# Nanobody substitutions at the surface of a WD-repeat protein

The target, a WD-repeat protein from Macrostomum lignano: IQENNSEFLIAARQLRSAAFSPDGNLLALGAEDGSVFVFSVEENGLMYRRYREGAVKGHSAPVLCLDWATDCAVLRTQSADLVTKLWSVSSLAQVSQEDASDIRFATETCYLSFNHVAAWQPYVGTDRGLVCAARSNTADKLCVGDDNGHLTLYRFPPHPELAQGISAPAHVRALHSVAFTFDDSAVISSGRGGPLIMQWSLIDSGFK

The starting nanobody (VHH): EVQLVESGGGLVQAGGSLRLSCVASGITSSVLFAAWYRQPPGNERDWVATIVPRGTFYADSVKGRFTVSRDNAKNTLYLQMNSLEPEDTATYYCWDLRNQIWGQGTLVTVSS

In silico complex, binder last:
């Protein structure tokens, strides 16, 4: 019995994360074993082919989140080993943080990164933690969701010493996902254990 | 000023156990985002285990044998290593994300 090559790769590795490039031409996948796969998106999403080598030996731990640069030239990956790496899409080779300091990312989902450490401060000494994150399109706000159903809004990047978040109870159970609307006027959230999707308008004092 | 100091390494026979400690000195309350790495002689530094507020992660090569834990009151990270094998021989380092610092390492040698 033979499996096709694409199905075999997916079946052999548990996937943890996925993200389309901002232009829609590429799809990145992060796996439990630390591999990063990149596919070309063709026929308006009807066909997927391996991009170049098709995979990158990215991390030694599960790849938890992926962010694309706005120009689609760089992919940021973060894994459970607490390492964030940058990859040139044209070569699929690692790029240093110094060489890429001017890169603007379309999303900010890598919540175990240095830039998010201040958002974790309320959970020090507890058994609670963040499960999702999103950054506003204007890049001035960060919204995070925790495993107790709360949303917290911060200025982006949150300051390590002065980070003050505005929290709201959004769901009864853990958050599943969070995203800003296209105009940054609101945040959309979903919770685990139910089909409920909530929209939260942003005001100067937090959510409503 | 903030430093990580590993200890507990040494020589042990295969099948044995060791417990490594990583003590954060200085003023830090964020040892919550920490990982153990190891560097076998002549090789690259490999990830071993991670502890964050809500979970632990382990490399496949150590699952079931190693356990990471912490004592927040002592600002100490532990790595309990059981059923040690010669391939576990390495210098073990701890890494703290918030301060972005490594410890100096502690050598573990597992003899057959």
């Amino acid at each position: 019995i033979q499996e096709n090559n694409s199905e075999f790769l997916i079946a052999a590795r548990q996937l943890r994360s996925a993200a389309f490039s901002p232009d829609g031409n590429l799809l990145a996948l992060g796996a439990e074993d630390g591999s990063v796969f990149v596919f070309s998106v063709e026929e308006n999403g009807l066909m997927y082919r391996r991009y170049r080598e098709g995979a990158v030996k990215g991390h030694s731990a599960p790849v938890l989140c992926l962010d694309w640069a706005t120009d689609c030239a760089v992919l940021r990956t973060q894994s459970a080993d607490l390492v964030t790496k940058l990859w040139s899409v044209s070569s699929l080779a690692q790029v240093s943080q110094e060489d890429a300091s001017d890169i603007r990312f379309a999303t900010e989902t890598c919540y175990l990164s240095f830039n998010h450490v201040a958002a974790w401060q309320p959970y020090v000494g507890t058994d609670r933690g963040l499960v999702c994150a999103a950054r506003s399109n204007t890049a001035d706000k960060l919204c995070v969701g925790d495993d107790n159903g709360h949303l917290t809004l911060y200025r982006f990047p949150p300051h390590p010493e002065l980070a003050q978040g505005i929290s709201a109870p959004a769901h009864v159970r853990a958050l599943h996902s969070v995203a800003f609307t296209f105009d940054d006027s609101a945040v959309i959230s979903s919770g685990r254990g139910g089909p409920l999707i909530m929209q939260w308008s942003l005001i100067d004092s937090g959510f409503k | 000023e903030v430093q990580l100091v590993e200890s507990g390494g040494g020589l042990v026979q295969a099948g044995g156990s060791l417990r490594l400690s990583c003590v954060a000195s200085g003023i830090t309350s964020s040892v919550l985002f920490a990982a153990w790495y190891r560097q076998p002689p002549g090789n690259e530094r490999d990830w071993v285990a991670t502890i964050v507020p809500r979970g632990t992660f382990y490399a496949d090569s150590v699952k079931g044998r190693f356990t990471v834990s912490r004592d927040n009151a002592k600002n100490t990270l532990y790595l309990q290593m059981n059923s040690l094998e010669p391939e576990d021989t390495a210098t073990y380092y701890c890494w703290d994300l918030r301060n972005q610092i490594w410890g100096q390492g502690t050598l573990v040698t597992v003899s057959s």

The site comprises target loops around S60, A80 and L112, the strand residue L82, and a helical stretch containing V117 and W120, followed by a loop beginning at V124. The nanobody meets it with all three CDRs and with framework residues Y37 and W47. Numbering is sequential along each chain, not by an antibody scheme.

All structures and binding effects are predictions from modelled interfaces, and none is measured. Each step modifies the incumbent, the best design so far. Substitutions always refer to the nanobody.

## The surface around L82, L112 and W120

Step 1 is F33V/F57I/L97F. Nanobody F33 rests against target L112 and W120, F57 covers A80, and L97 grazes L82, L112 and S113. The combination is predicted to hurt binding severely. No reliable pose emerges, so new contacts cannot be assigned. Removing two aromatic rings may cost hydrophobic contact that F97 cannot replace.

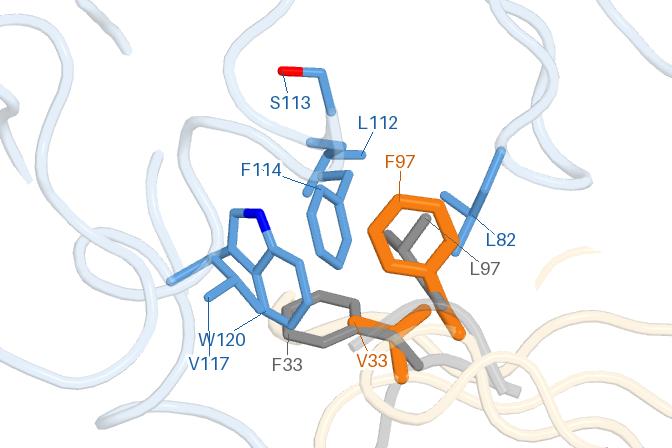
L97F and F33V near target L82, L112 and W120, with old side chains in gray, new ones in orange and target residues in blue. In every panel, a dashed line is a polar contact in that particular model; the discussion ignores those that don't recur across predictions.

Step 2, S29G/L97S, changes two lightly engaged residues: S29 brushes target Q121 and V124, and L97 lies at the edge of L82, L112 and S113. It would seem to leave predicted affinity lower. The pose is uncertain, but serine is plausibly too small and polar for the leucine-rich surface facing position 97.

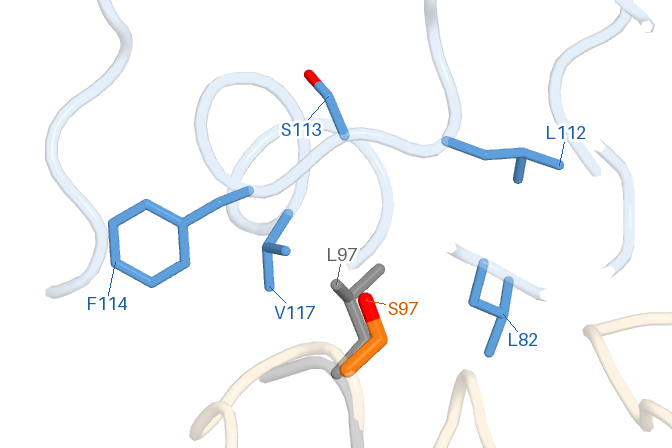
L97S near target L82, L112 and S113, overlaid on the earlier design's pose.

Step 3, F33W/F57L, replaces the rings that meet target L112 and W120 (F33) and A80 (F57). The modelled interaction suffers, and the variant has no dependable placement. Tryptophan may be too large at 33, or leucine may cover A80 less well than a flat ring.

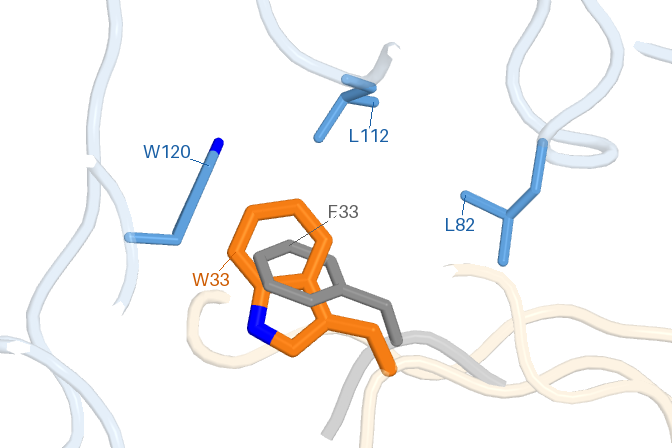
F33W near target L82, L112 and W120, overlaid on the earlier design's pose.

## The A80–L82 segment and its neighbours

Step 4 is T50H/Q100V. Nanobody T50 hydrogen-bonds to the backbone of target A80 and contacts A80 and L82, while Q100 has no persistent partner. The complex is predicted to be far less stable than the incumbent's. Although the geometry is unresolved, T50H is the likelier cause, since an imidazole would struggle to reproduce threonine's short-range bond.

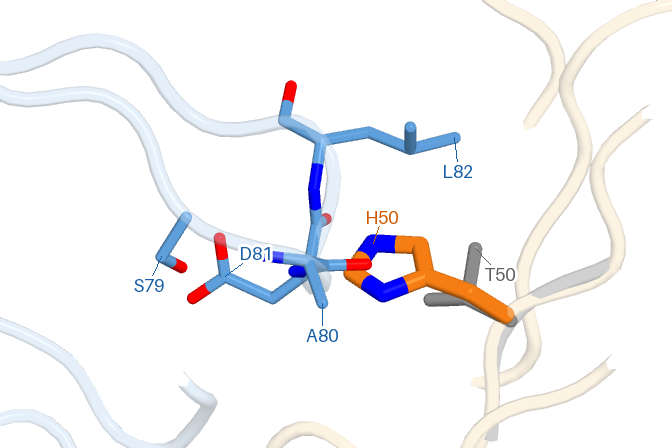
T50H near target A80, D81 and L82, overlaid on the earlier design's pose.

Step 5, A35I/T50S, alters the same threonine and an alanine that just reaches target D81 and L82. The pair greatly harms predicted binding and yields no trustworthy pose. Serine keeps a hydroxyl, so that group alone does not rescue this variant. The missing methyl may matter, or isoleucine may crowd position 35.

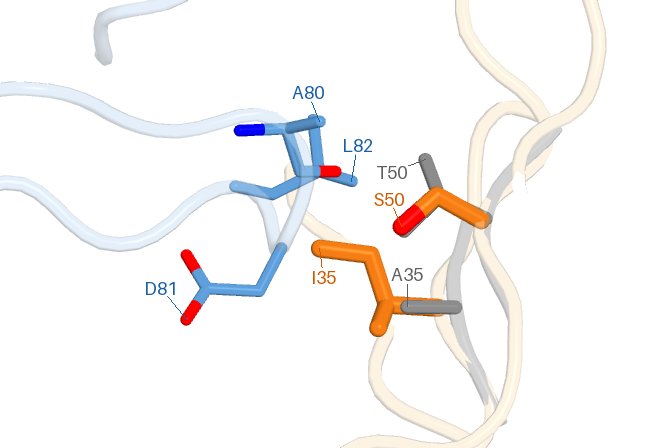
T50S and A35I near target A80, D81 and L82, overlaid on the earlier design's pose.

Step 6, F33S/T50A/P53T, changes the contacts of F33 with target L112 and W120, T50 with A80 and L82, and P53 with W120. Predicted affinity falls sharply. The binding mode is undetermined, but the likely cost is the combined loss of a hydrogen-bonding hydroxyl and both rings beside W120.

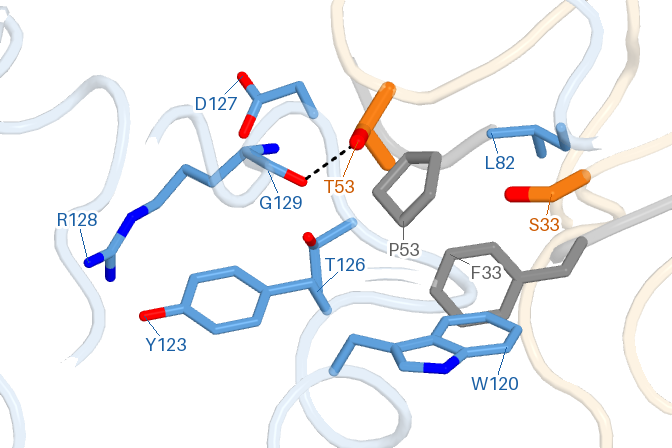
P53T and F33S near target L82, W120 and Y123.

Step 7 is T50R/L97V/Q100W. T50 bonds to the target's A80 backbone, L97 skims L82, L112 and S113, and Q100 is unengaged. The computed interaction suffers badly, with no credible pose. Target D81 might seem a partner for arginine, but so long a side chain probably fits poorly in threonine's place. The other substitutions may also contribute.

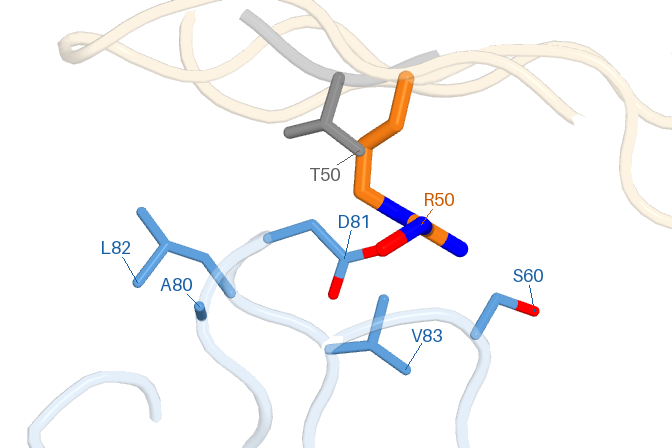
T50R near target S60, A80, D81 and L82.

Step 8, S29I/A34I/L97T, replaces residues in marginal contact: S29 with target Q121 and V124, A34 with L82, and L97 with L82, L112 and S113. The modelled complex appears much less stable than the incumbent's and cannot be placed reliably. Such light contacts explain little, although isoleucine at 34 could disturb the nanobody's own core.

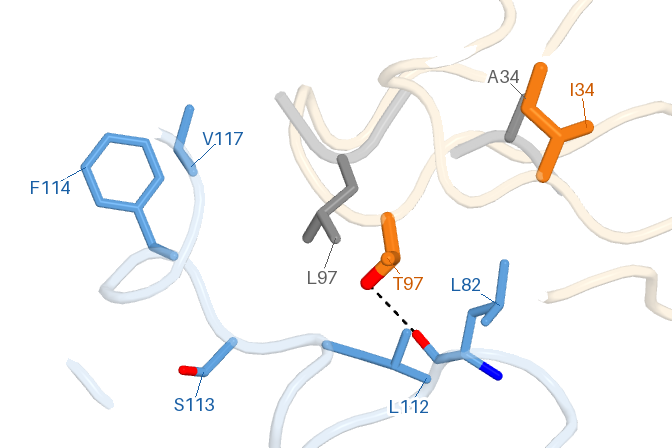
L97T and A34I near target L82, L112 and S113.

## The V124–V131 stretch and the CDR1 flank

Step 9 is S30N/R54T/R98T. Nanobody S30 has no lasting contact, R54 grazes target D147, and R98 lies against V117. The combination is predicted to help binding and becomes the incumbent. N30 reaches V124, T54 settles against G129 and V131, and F33 adds L82, while T98 loses steady contact with V117. Shedding long, charged side chains may allow closer seating, but no single substitution can be credited.

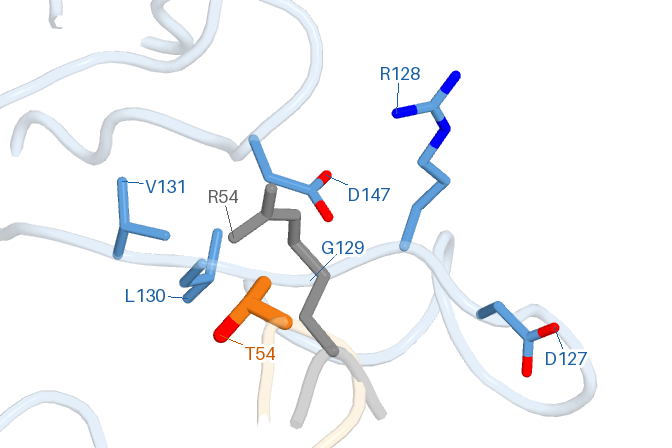
R54T near target G129, V131 and D147.

Step 10 is N30V/A35Y/L97Q. In the new incumbent, N30 contacts target V124, A35 sits against L82, and L97 meets L82 and L112. Expected affinity is much lower, and no convincing pose is found. Tyrosine probably overfills the alanine's space, while glutamine brings a polar amide to a hydrophobic patch.

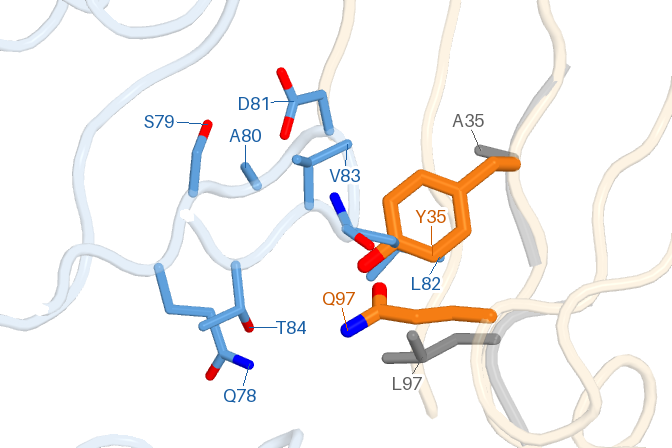
L97Q and A35Y near target A80, D81 and L82, overlaid on the earlier design's pose.

Step 11, S29G/V31I, changes a serine that brushes target G125 and a valine with no regular partner. The predicted interaction is essentially unaffected, and the incumbent stays. Neither new residue holds a contact, consistent with both lying outside the main interface. This tolerance also points to L97S as the likelier liability in step 2, though the background differs.

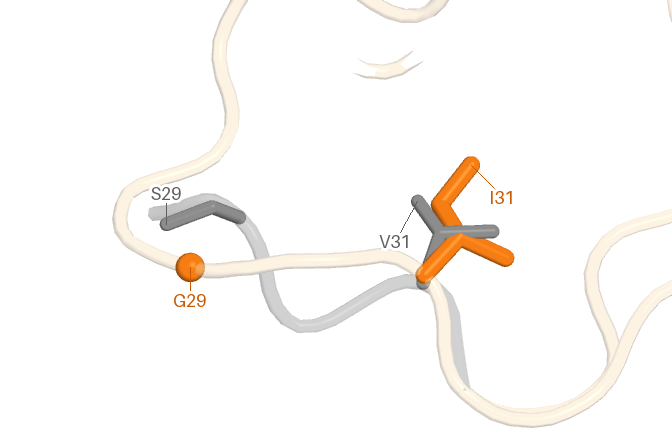
S29G and V31I, with the old binder overlaid on the new pose and no target residue close enough to be drawn.

## CDR2 and the surface from P62 to W120

Step 12 is T50M/V52I/W95I. T50 supplies the bond to target A80, V52 lightly touches L82 and L112, and W95 lies against L82. The complex is computed to be far less stable than the incumbent's, and its arrangement is uncertain. Methionine cannot replace the hydroxyl, and isoleucine offers L82 less surface than tryptophan, so either could be responsible.

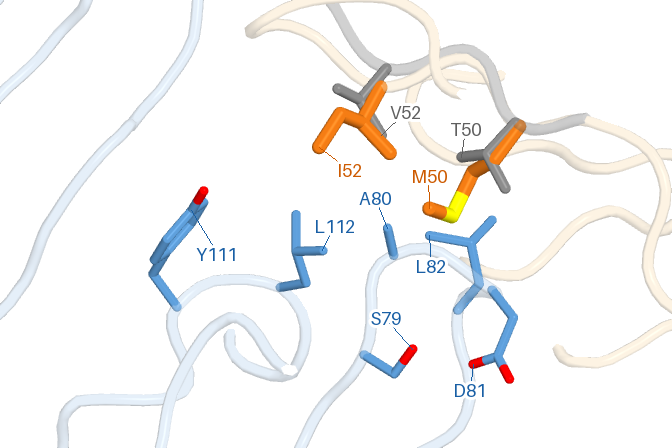
T50M and V52I near target A80, L82 and L112, overlaid on the earlier design's pose.

Step 13, S29G/V31I/F57W, again changes the peripheral S29 and V31, along with F57, which covers target A80. It helps predicted binding, and all three substitutions are carried forward. G29 and I31 remain unengaged, whereas W57 spans P62, L64 and A80. Because the pair alone was neutral in step 11, the gain is attributable to F57W, whose larger ring probably buries more of this nonpolar patch.

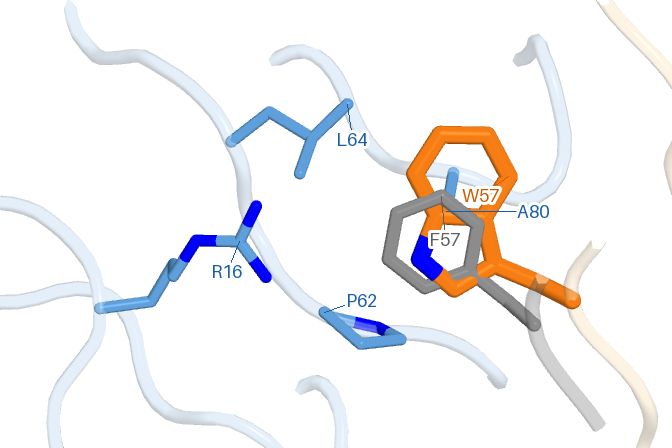
F57W near target R16, P62, L64 and A80.

Step 14 is P53V/W57F/T98L. P53 contacts target W120, W57 spans P62, L64 and A80, and T98 just reaches V117. Predicted affinity drops steeply, and no pose is well supported. Reverting 57 presumably surrenders the previous gain, while losing proline may loosen CDR2 and its contact with W120. The effect of T98L cannot be separated.

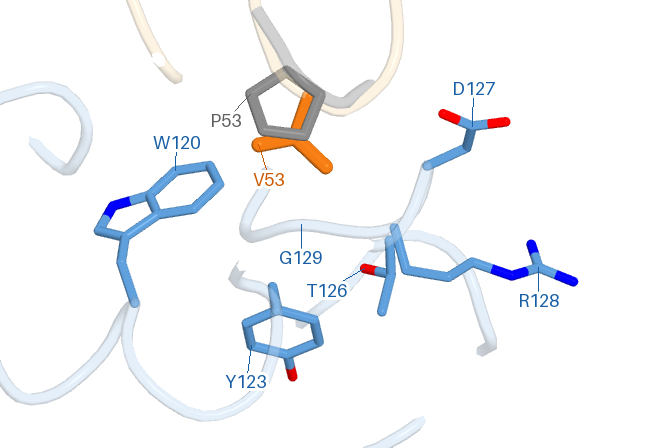
P53V near target W120, Y123 and R128, overlaid on the earlier design's pose.

Step 15, F33L/A35L, replaces the ring bridging target L82, L112 and W120 and the methyl against L82. The modelled interaction suffers greatly. L33 retains only W120, and L35 contacts D81 and L82. Nanobody W95 loses L82, W47 trades S60 for P62 and A80, and T54 gains a hydrogen bond to the L130 backbone. The bulkier residue at 35 and smaller one at 33 may shift the nanobody, with the new contacts failing to offset a loosened hydrophobic centre.

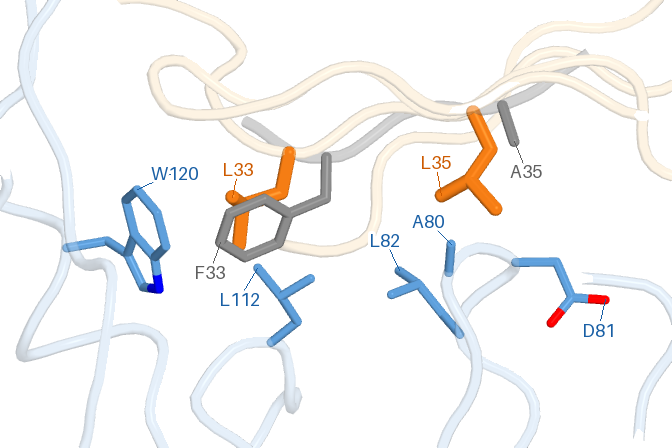
F33L and A35L near target D81, L82, L112 and W120.

## The R128–L130 loop and the flanking hydrophobic patches

Step 16 is V52I/T54N. In the incumbent, V52 grazes target L82 and L112, and T54 lies against G129 and D147. The complex is predicted to be more stable than the incumbent's, and both substitutions are kept. I52 meets L112 firmly. N54 contacts W120, R128 and G129 and hydrogen-bonds to D147 and the backbone of G129 and L130. N30 also regains firm contact with V124. An amide, which both donates and accepts hydrogen bonds, appears well suited to this loop, although the extra carbon at 52 may share the credit.

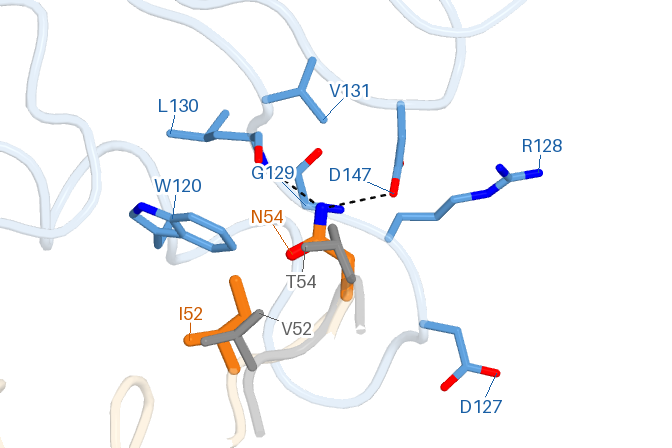
T54N and V52I, with target W120, R128, G129, L130 and D147.

Step 17, N30L/L32F/P53M, replaces N30, against target V124, and L32 and P53, both now against W120. The set is predicted to hurt binding severely and leaves the pose undefined. Larger hydrophobic residues may crowd W120, and removing proline could unsettle the adjacent N54.

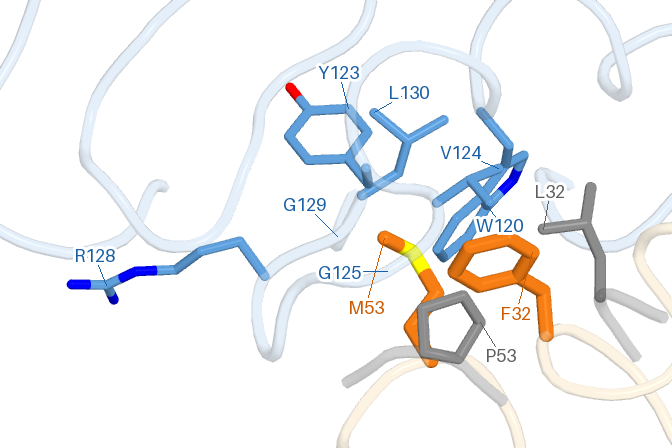
P53M and L32F near target W120, Y123 and V124, overlaid on the earlier design's pose.

Step 18 is W57L/T98Y. W57 covers target P62, L64 and A80, and T98 now rests on V117. The pair would seem to leave predicted affinity far lower, with no reliable placement. Leucine probably cannot span the patch that tryptophan covers, and tyrosine may fit poorly beside V117.

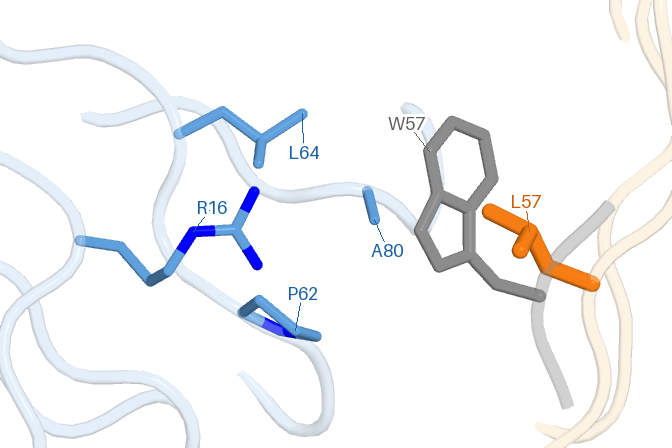
W57L near target R16, P62, L64 and A80.

## The complete interface

The best design comes from step 16 and carries S29G/S30N/V31I/V52I/R54N/F57W/R98T. Its interface is modelled with confidence, and its predicted binding is far better than that of the start.

Its sequence: EVQLVESGGGLVQAGGSLRLSCVASGITGNILFAAWYRQPPGNERDWVATIIPNGTWYADSVKGRFTVSRDNAKNTLYLQMNSLEPEDTATYYCWDLTNQIWGQGTLVTVSS

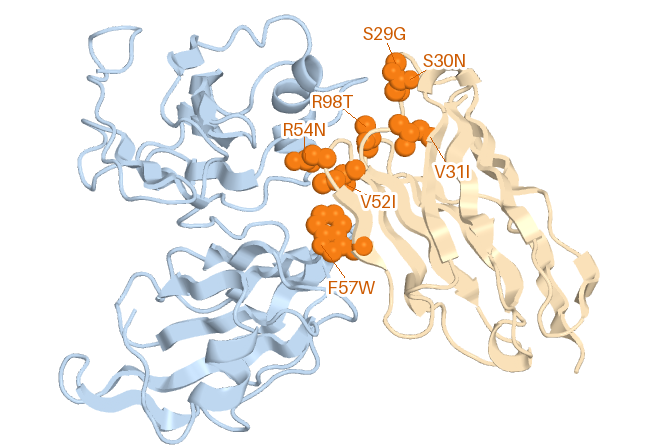
The whole final complex, with the target in pale blue, the nanobody in pale orange and side chains that differ from the start as orange spheres.

The predictions favor a closely fitted hydrophobic centre. Target L82, L112 and W120 are bridged by nanobody F33 and surrounded by L32, A35, I52, P53, W95 and L97. Around this centre, the favored residues are tryptophan at 57 for target P62, L64 and A80, threonine at 50 for the A80 backbone, and asparagine at 54 for G129, L130 and D147. Framework Y37 bonds to the D81 backbone, and W47 covers S60, A61 and D81. N30 and T98 make edge contacts with V124 and V117, while positions 29 and 31 tolerate glycine and isoleucine.

The predictions disfavor enlarging A35, placing aliphatic residues at 57, or replacing F33, T50, P53 or L97. These cautions come from combined substitutions, mostly without a reliable pose, so they are less certain for any one position than the preference for W57.